User: The target is prefoldin subunit 2 from Naegleria: MSEQEFSNEQQIVEHFSKLQQEYNTIAGTVAKLELEIRDHSSVLTALKELDGDRKCYRLIGGVLAERTVKEVVPVVESNMENLESTVKKLHQDLDDKEMELSAFKTKYKIRFKNETINTEDRSSSSKPRGSSGVLA

The starting binder is a nanobody: QVQLQESGGGLVQAGGSLRLSCAASGSTSGFYNTDWDRQAPGKQRELVATIDSGGGTDYADSVKGRFTISRDNAKNTVYLQMNSLKPEDTAVYYCNALSRLGLGIGLRYWGQGTQVTVSS

Predicted starting complex, target first:
């Protein structure tokens, strides 16, 4: 959606709110995946303290399958690496979305600022209008 | 690290009752199951009773109707109520549990055992 598509305050507020919601969705996903990474790290720390031949069990499709520590460690490491790669990409997406939000706010702050430029009769300083009620 | 501590063993006359406790301590997000095993002198260790995470139970034929396994999740404790004890129930009783480590991975831990002696 381009910046030139918006010509009134209702559309501007609505689109900014949509962008903010998209940012929050990605941020929530990152937070969830970072918890999964921490769980993987904790399990790996515990497993690496154990003898590789120590028996352990994996829940696979509702069934507890007997394994050894040395068989399980590489699987957990691989899953953790995949999660870390995904989180790195999502952090880049958050950075991009943050720049999009900032650019939108800057462009339409200038429009709101121009609408209040008739303040020669007023003595008070204007509040930042780019932080409208959709910035909660 | 999970630690299991049995208690409640001792000397009892035939026909009597004992209640064994297996208290779990340490870092765990719970157990897939908890078992009581026993080993009499000169004999192989045998499963006596099991309780799963959903409360399902099973027993060795030799103790059915006399022994009851139960769990108190608030106390992280599994009990074995042993009624109508017989001299052949004399053994060291071991608690063991399959601990949830996380990520669908489990590790089994054992207690040190508690002696039960049934005199005639």
């Amino acid at each position: 959606m381009s910046e030139q598509e918006f010509s009134n305050e209702q559309q501007i507020v609505e689109h900014f709110s949509k962008l903010q919601q998209e940012y929050n969705t990605i941020a929530g996903t990152v937070a969830k995946l970072e918890l999964e990474i921490r769980d993987h790290s904790s399990v790996l720390t515990a497993l690496k303290e154990l003898d590789g031949d120590r028996k352990c069990y994996r829940l696979i499709g509702g069934v507890l399958a007997e394994r050894t520590v040395k068989e399980v460690v590489p699987v957990v490491e691989s899953n953790m690496e995949n999660l870390e790669s995904t989180v790195k990409k999502l952090h880049q997406d958050l950075d991009d979305k943050e720049m999009e939000l900032s650019a939108f706010k800057t462009k339409y702050k200038i429009r709101f600022k121009n609408e209040t430029i008739n303040t020669e009769d007023r003595s008070s300083s204007s509040k930042p209008r780019g932080s409208s009620g959709v910035l909660a | 690290q999970v630690q299991l501590q049995e208690s409640g063993g001792g000397l009892v006359q035939a026909g009597g009752s004992l209640r064994l406790s297996c208290a779990a301590s340490g870092s765990t997000s719970g157990f897939y199951n908890t078992d009581w095993d026993r080993q009499a002198p000169g004999k192989q260790r045998e499963l006596v009773a099991t309780i799963d995470s959903g409360g399902g139970t099973d027993y060795a034929d030799s103790v059915k109707g006399r022994f009851t396994i139960s769990r108190d999740n608030a106390k992280n404790t599994v009990y074995l109520q042993m009624n109508s004890l017989k001299p052949e129930d004399t053994a060291v009783y071991y608690c063991n549990a399959l601990s949830r480590l996380g990520l669908g991975i489990g590790l089994r831990y054992w207690g040190q055992g508690t002696q039960v002696t049934v005199s005639s």

Where is the site?

Expert: It spans target strands, including Cys56 to Leu59 and Leu64, and helices carrying Val43, Leu47 and Val72. Numbering is sequential along each chain. All structures and outcomes here are computed, not measured.

User: Binder Leu103 touches target His40, Val43 and Val76, Gly104 hydrogen-bonds to target Leu59's backbone, and Tyr109 grazes target Arg54. Is Leu103Thr with Gly104Trp and Tyr109Asp predicted to be better, worse or equivalent?

Expert: Worse. Trp104 adds packing and Asp109 forms a salt bridge with target Arg54, but Thr103 loses leucine's contacts, which may outweigh both gains.

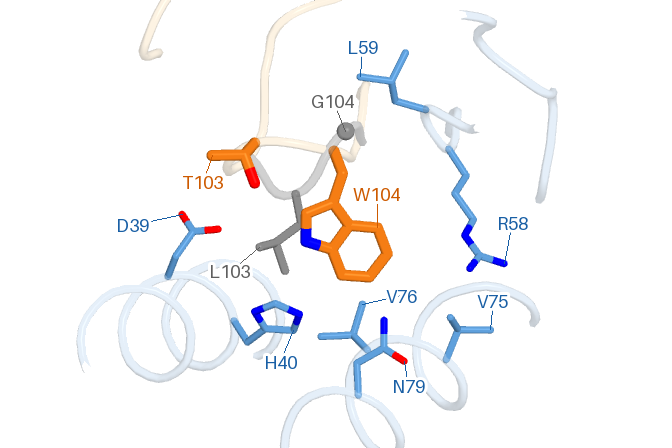
Gly104Trp and Leu103Thr near target His40, Arg58 and Val76, with old side chains gray, new ones orange and target residues blue. Dashes in these pictures mark polar contacts in a single prediction; the text counts only contacts that most of the models share.

User: Arg108's backbone hydrogen-bonds to target Arg54. Is Arg108Trp predicted to bind more tightly than the parent sequence?

Expert: No, predicted binding is weaker. Trp108 keeps that bond and rests against target Tyr57, so the lost positive charge may matter.

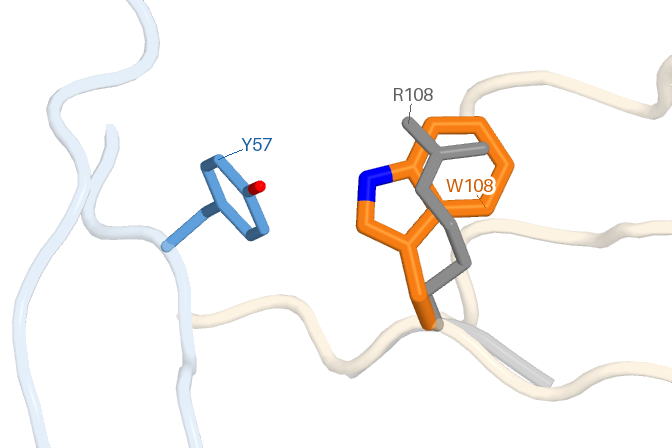
Arg108Trp beside target Tyr57.

User: Tyr32, in CDR1, contacts target Leu64. Does Tyr32Thr enhance modelled binding?

Expert: No, it reduces it. Threonine makes no lasting contact, probably being too short to reach.

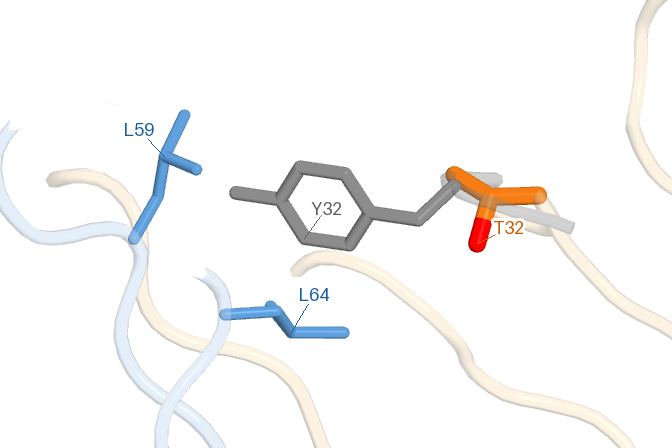
Tyr32Thr near target Leu59 and Leu64.

User: Gly102, in CDR3, only brushes target Val43. How does Gly102Val fare?

Expert: It is predicted to be a far worse binder, with no reliable placement. The loop may need glycine's small size or flexibility.

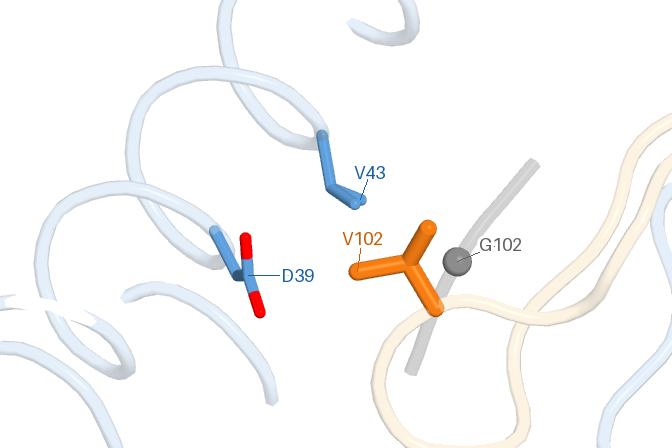
Gly102Val near target Asp39 and Val43.

User: Gly30 has no stable contact, while Gly104 and Arg108 make backbone bonds to target Leu59 and Arg54. Do Gly30Ser, Gly104Asp and Arg108Lys together tighten predicted binding?

Expert: No, it is essentially unchanged, so the parent sequence stays. Both bonds persist, and lysine preserves the charge, which may explain the tolerance.

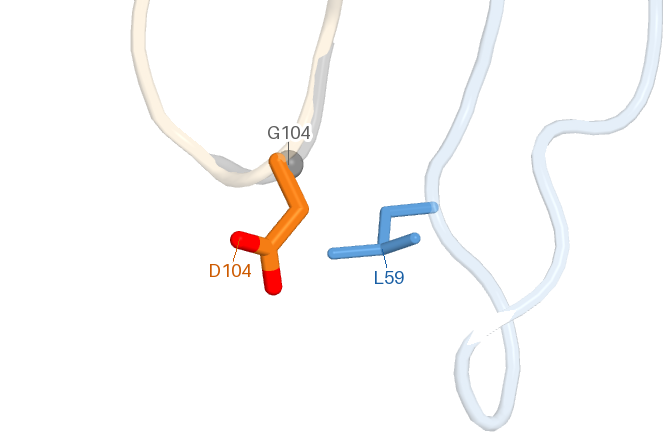
Gly104Asp beside target Leu59.

User: Tyr32 meets target Leu64, Leu98 meets target Tyr57, and Leu101 covers target Val43, Ala46 and Leu47. Do Tyr32Leu, Leu98Gly and Leu101Asp enhance computed binding?

Expert: No, they greatly reduce it, leaving the binding arrangement uncertain. Removing a side chain and putting charge against a nonpolar patch could both contribute.

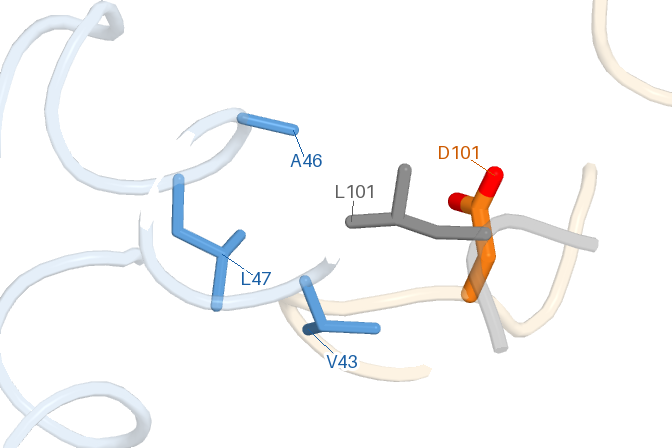
Leu101Asp, overlaid on the parent sequence's pose, near target Val43, Ala46 and Leu47.

User: Gly106 pairs backbone to backbone with target Tyr57. Is Gly106Phe better, worse or equivalent?

Expert: A better binder in the prediction, and the new parent sequence. Phe106 keeps the hydrogen bond and reaches target Leu59 and Leu64, probably covering nonpolar surface that glycine cannot.

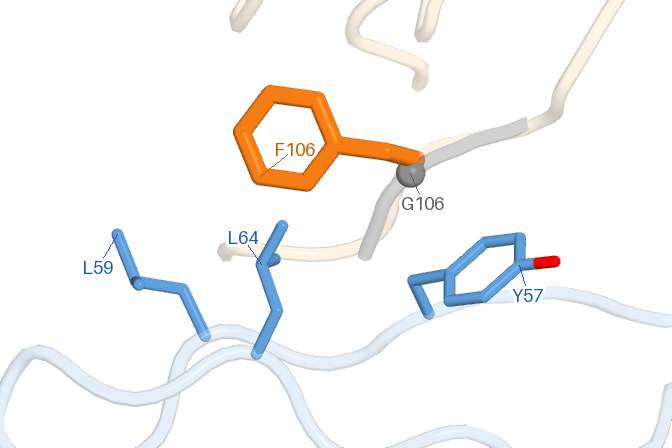
Gly106Phe with target Tyr57, Leu59 and Leu64.

User: Gly104 bonds to target Leu59, Leu107 touches target Leu50 and Cys56, and Tyr109 skims target Arg54. Is a design with Gly104Pro, Leu107Phe and Tyr109His expected to bind more tightly?

Expert: No, weaker binding is expected. Phe107 adds target Leu47, Arg54 and Val69, but His109 makes no stable contact and Arg108 loses its backbone bond. Proline keeps its bond yet might strain the loop; no swap can be singled out.

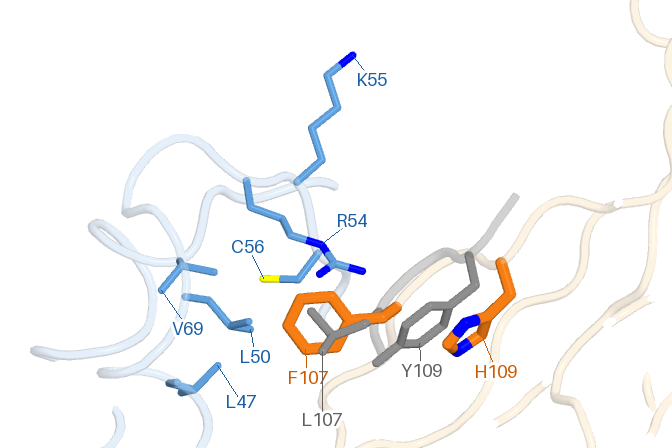
Leu107Phe and Tyr109His near target Leu47, Leu50 and Arg54.

User: Gly102 grazes target Val43, Ile105 contacts target Val72, and Arg108 bonds to target Arg54. Do Gly102Asp, Ile105Val and Arg108Asn enhance predicted binding?

Expert: No, they reduce it sharply. Val105 touches target Leu47 and Asn108 keeps the bond, but Asp102 lies close to target Asp39, where like charges probably repel.

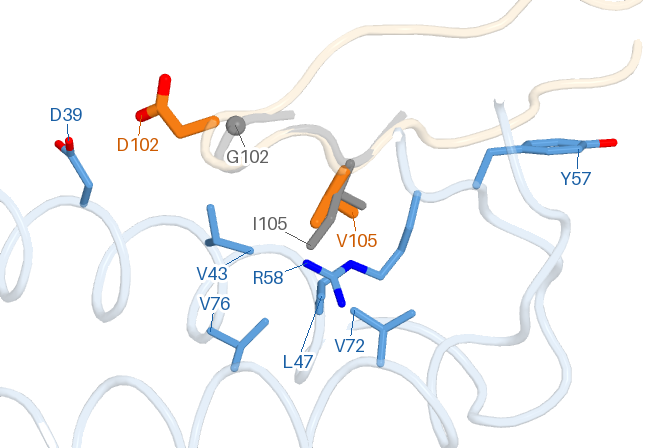
Ile105Val and Gly102Asp near target Asp39, Leu47 and Val72.

User: Thr28 has no lasting contact, Phe106 covers target Leu59 and Leu64, and Leu107 meets target Leu50 and Cys56. How do Thr28Ile, Phe106Leu and Leu107Phe fare together?

Expert: This is a better predicted binder and becomes the parent sequence. Leu106 keeps the backbone bond and lies against target Tyr57 and Leu59. Phe107 spreads across target Leu47, Leu50, Arg54, Cys56 and Val69, while Ile28 stays off the interface. Broader packing plausibly helps, though no swap is isolated, and Phe107 also appears in an earlier, worse design.

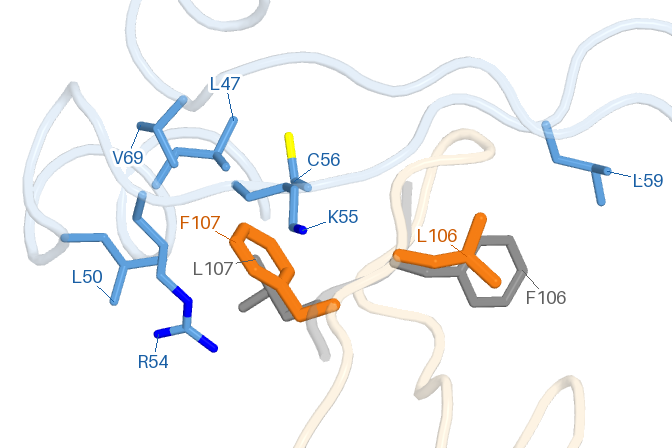
Leu107Phe and Phe106Leu with target Leu47, Cys56, Leu59 and Val69.

User: Leu101 covers target Val43, Ala46 and Leu47, Ile105 touches target Leu47, Cys56 and Val72, and Phe107 holds its broad patch. Do Leu101Trp, Ile105Tyr and Phe107Tyr tighten modelled binding?

Expert: No, it weakens. Trp101 shifts toward target Leu50, and both tyrosines lose target Leu47, although Tyr107 hydrogen-bonds to target Arg54. The larger, more polar side chains may fit less snugly.

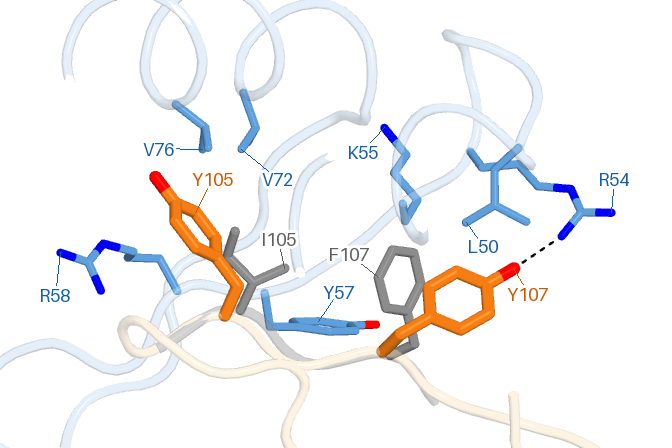
Phe107Tyr and Ile105Tyr near target Arg54, Arg58 and Val72.

User: Gly102 and Tyr109 lightly touch target Val43 and Arg54 respectively, and Phe107's patch includes target Leu47 and Val69. Do Gly102Ser, Phe107Tyr and Tyr109Glu enhance computed binding?

Expert: No, it falls steeply. Ser102 meets target Asp39, and Tyr107 loses target Leu47 and Val69. A salt bridge from Glu109 to target Arg54 apparently cannot offset the lost glycine and packing.

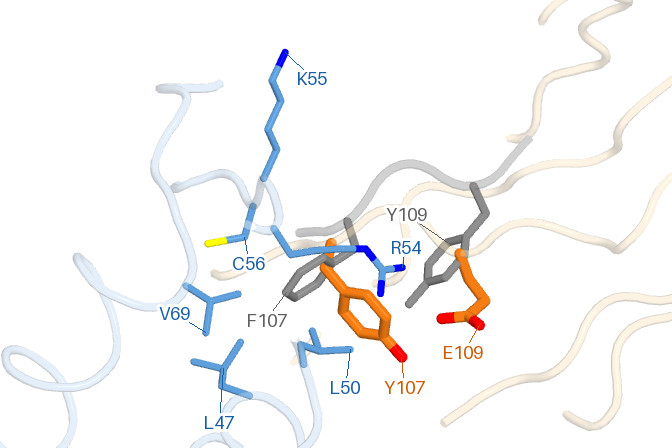
Phe107Tyr and Tyr109Glu near target Leu47, Arg54 and Val69.

User: With Gly102 just grazing target Val43, is Gly102Ile alone better, worse or equivalent?

Expert: Far worse, by prediction. Ile102 contacts target Asp39 and Val43, but Leu101 loses target Ala46 and Leu47, and Ile105 also loses the latter. A side chain here seems to displace its neighbours.

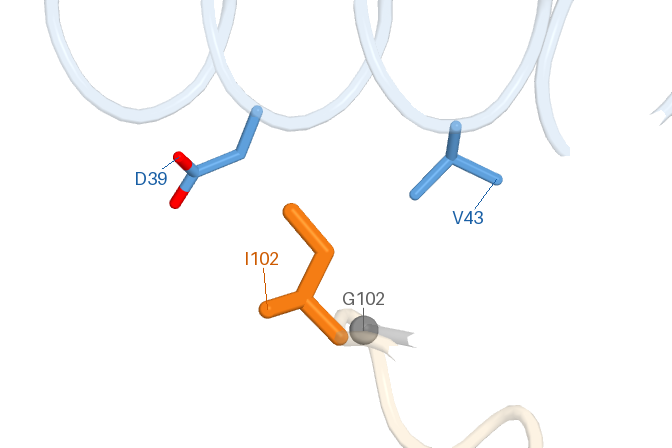
Gly102Ile beside target Asp39 and Val43.

User: Arg108 now only brushes target Arg54 and Tyr57. Is Arg108Gln predicted to bind more tightly?

Expert: No, predicted binding is much weaker. Gln108 makes the same faint contacts, and Leu98 loses target Leu64. The contacts hardly explain so large a drop; charge may be involved.

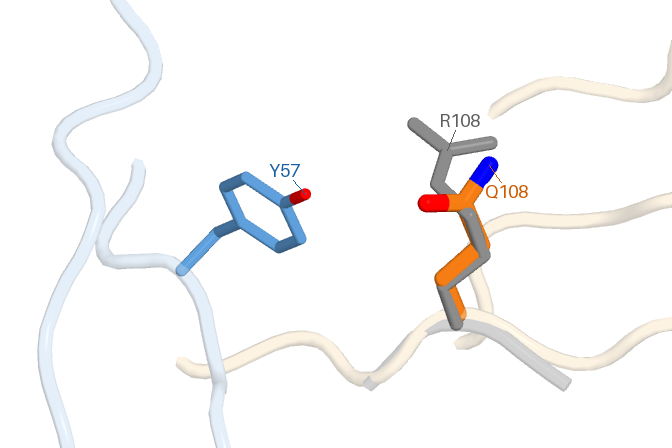
Arg108Gln beside target Tyr57.

User: Leu106 rests on target Tyr57 and Leu59, Phe107 fills the patch around target Leu47, and Arg108 makes only light contact. Do Leu106Ala, Phe107Leu and Arg108Lys enhance predicted binding?

Expert: No, they greatly reduce it. Ala106 retains only its backbone bond, and Leu107 reaches just target Leu50 and Cys56. Lys108 bonds to target Arg54 through its backbone, but the lost packing probably dominates.

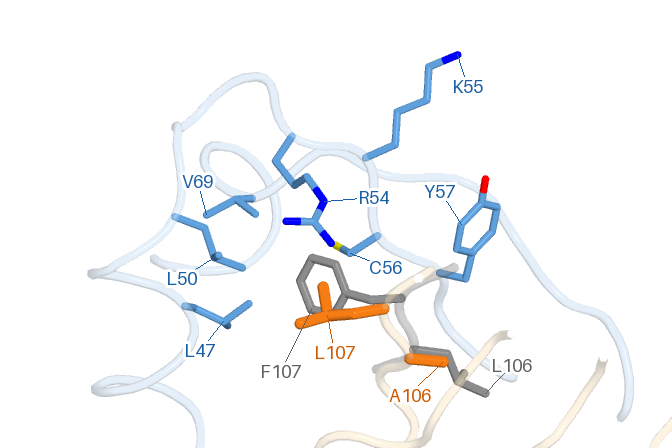
Phe107Leu and Leu106Ala near target Leu50, Cys56 and Tyr57.

User: Which design is best overall?

Expert: The one carrying Thr28Ile, Gly106Leu and Leu107Phe, predicted to bind far better than the start: QVQLQESGGGLVQAGGSLRLSCAASGSISGFYNTDWDRQAPGKQRELVATIDSGGGTDYADSVKGRFTISRDNAKNTVYLQMNSLKPEDTAVYYCNALSRLGLGILFRYWGQGTQVTVSS

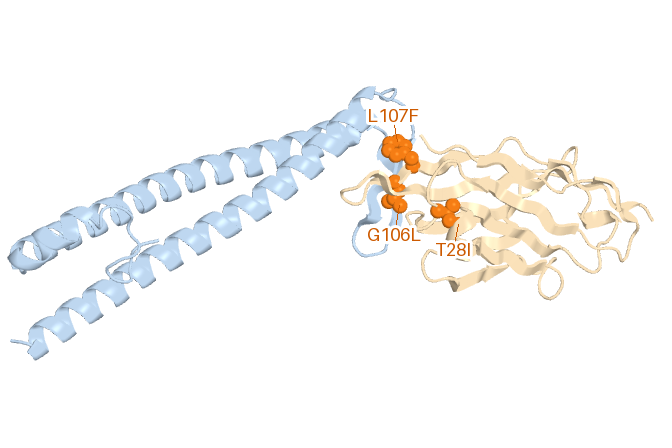
The final complex, with the target pale blue, the binder pale orange and changed side chains as orange spheres.

User: What does this target want from a binder?

Expert: The predictions favor a CDR3 that pairs with the target's strand while covering the nonpolar surface beside it. Binder positions 104 and 106 supply backbone bonds to target Leu59 and Tyr57. Aliphatic Leu101, Leu103 and Ile105 face the target's helices, while Tyr32 and Leu98 cover its strands. The improved designs have leucine or phenylalanine at 106, and the best pairs Leu106 with Phe107.

They also favor keeping Gly102 and Arg108 despite their slight contacts, with lysine at 108 tolerated in one combination. Avoid side chains at 102, uncharged replacements at 108 and shortening Tyr32. Designs that trade nonpolar packing for polar groups fare worse, even when they gain a salt bridge to target Arg54.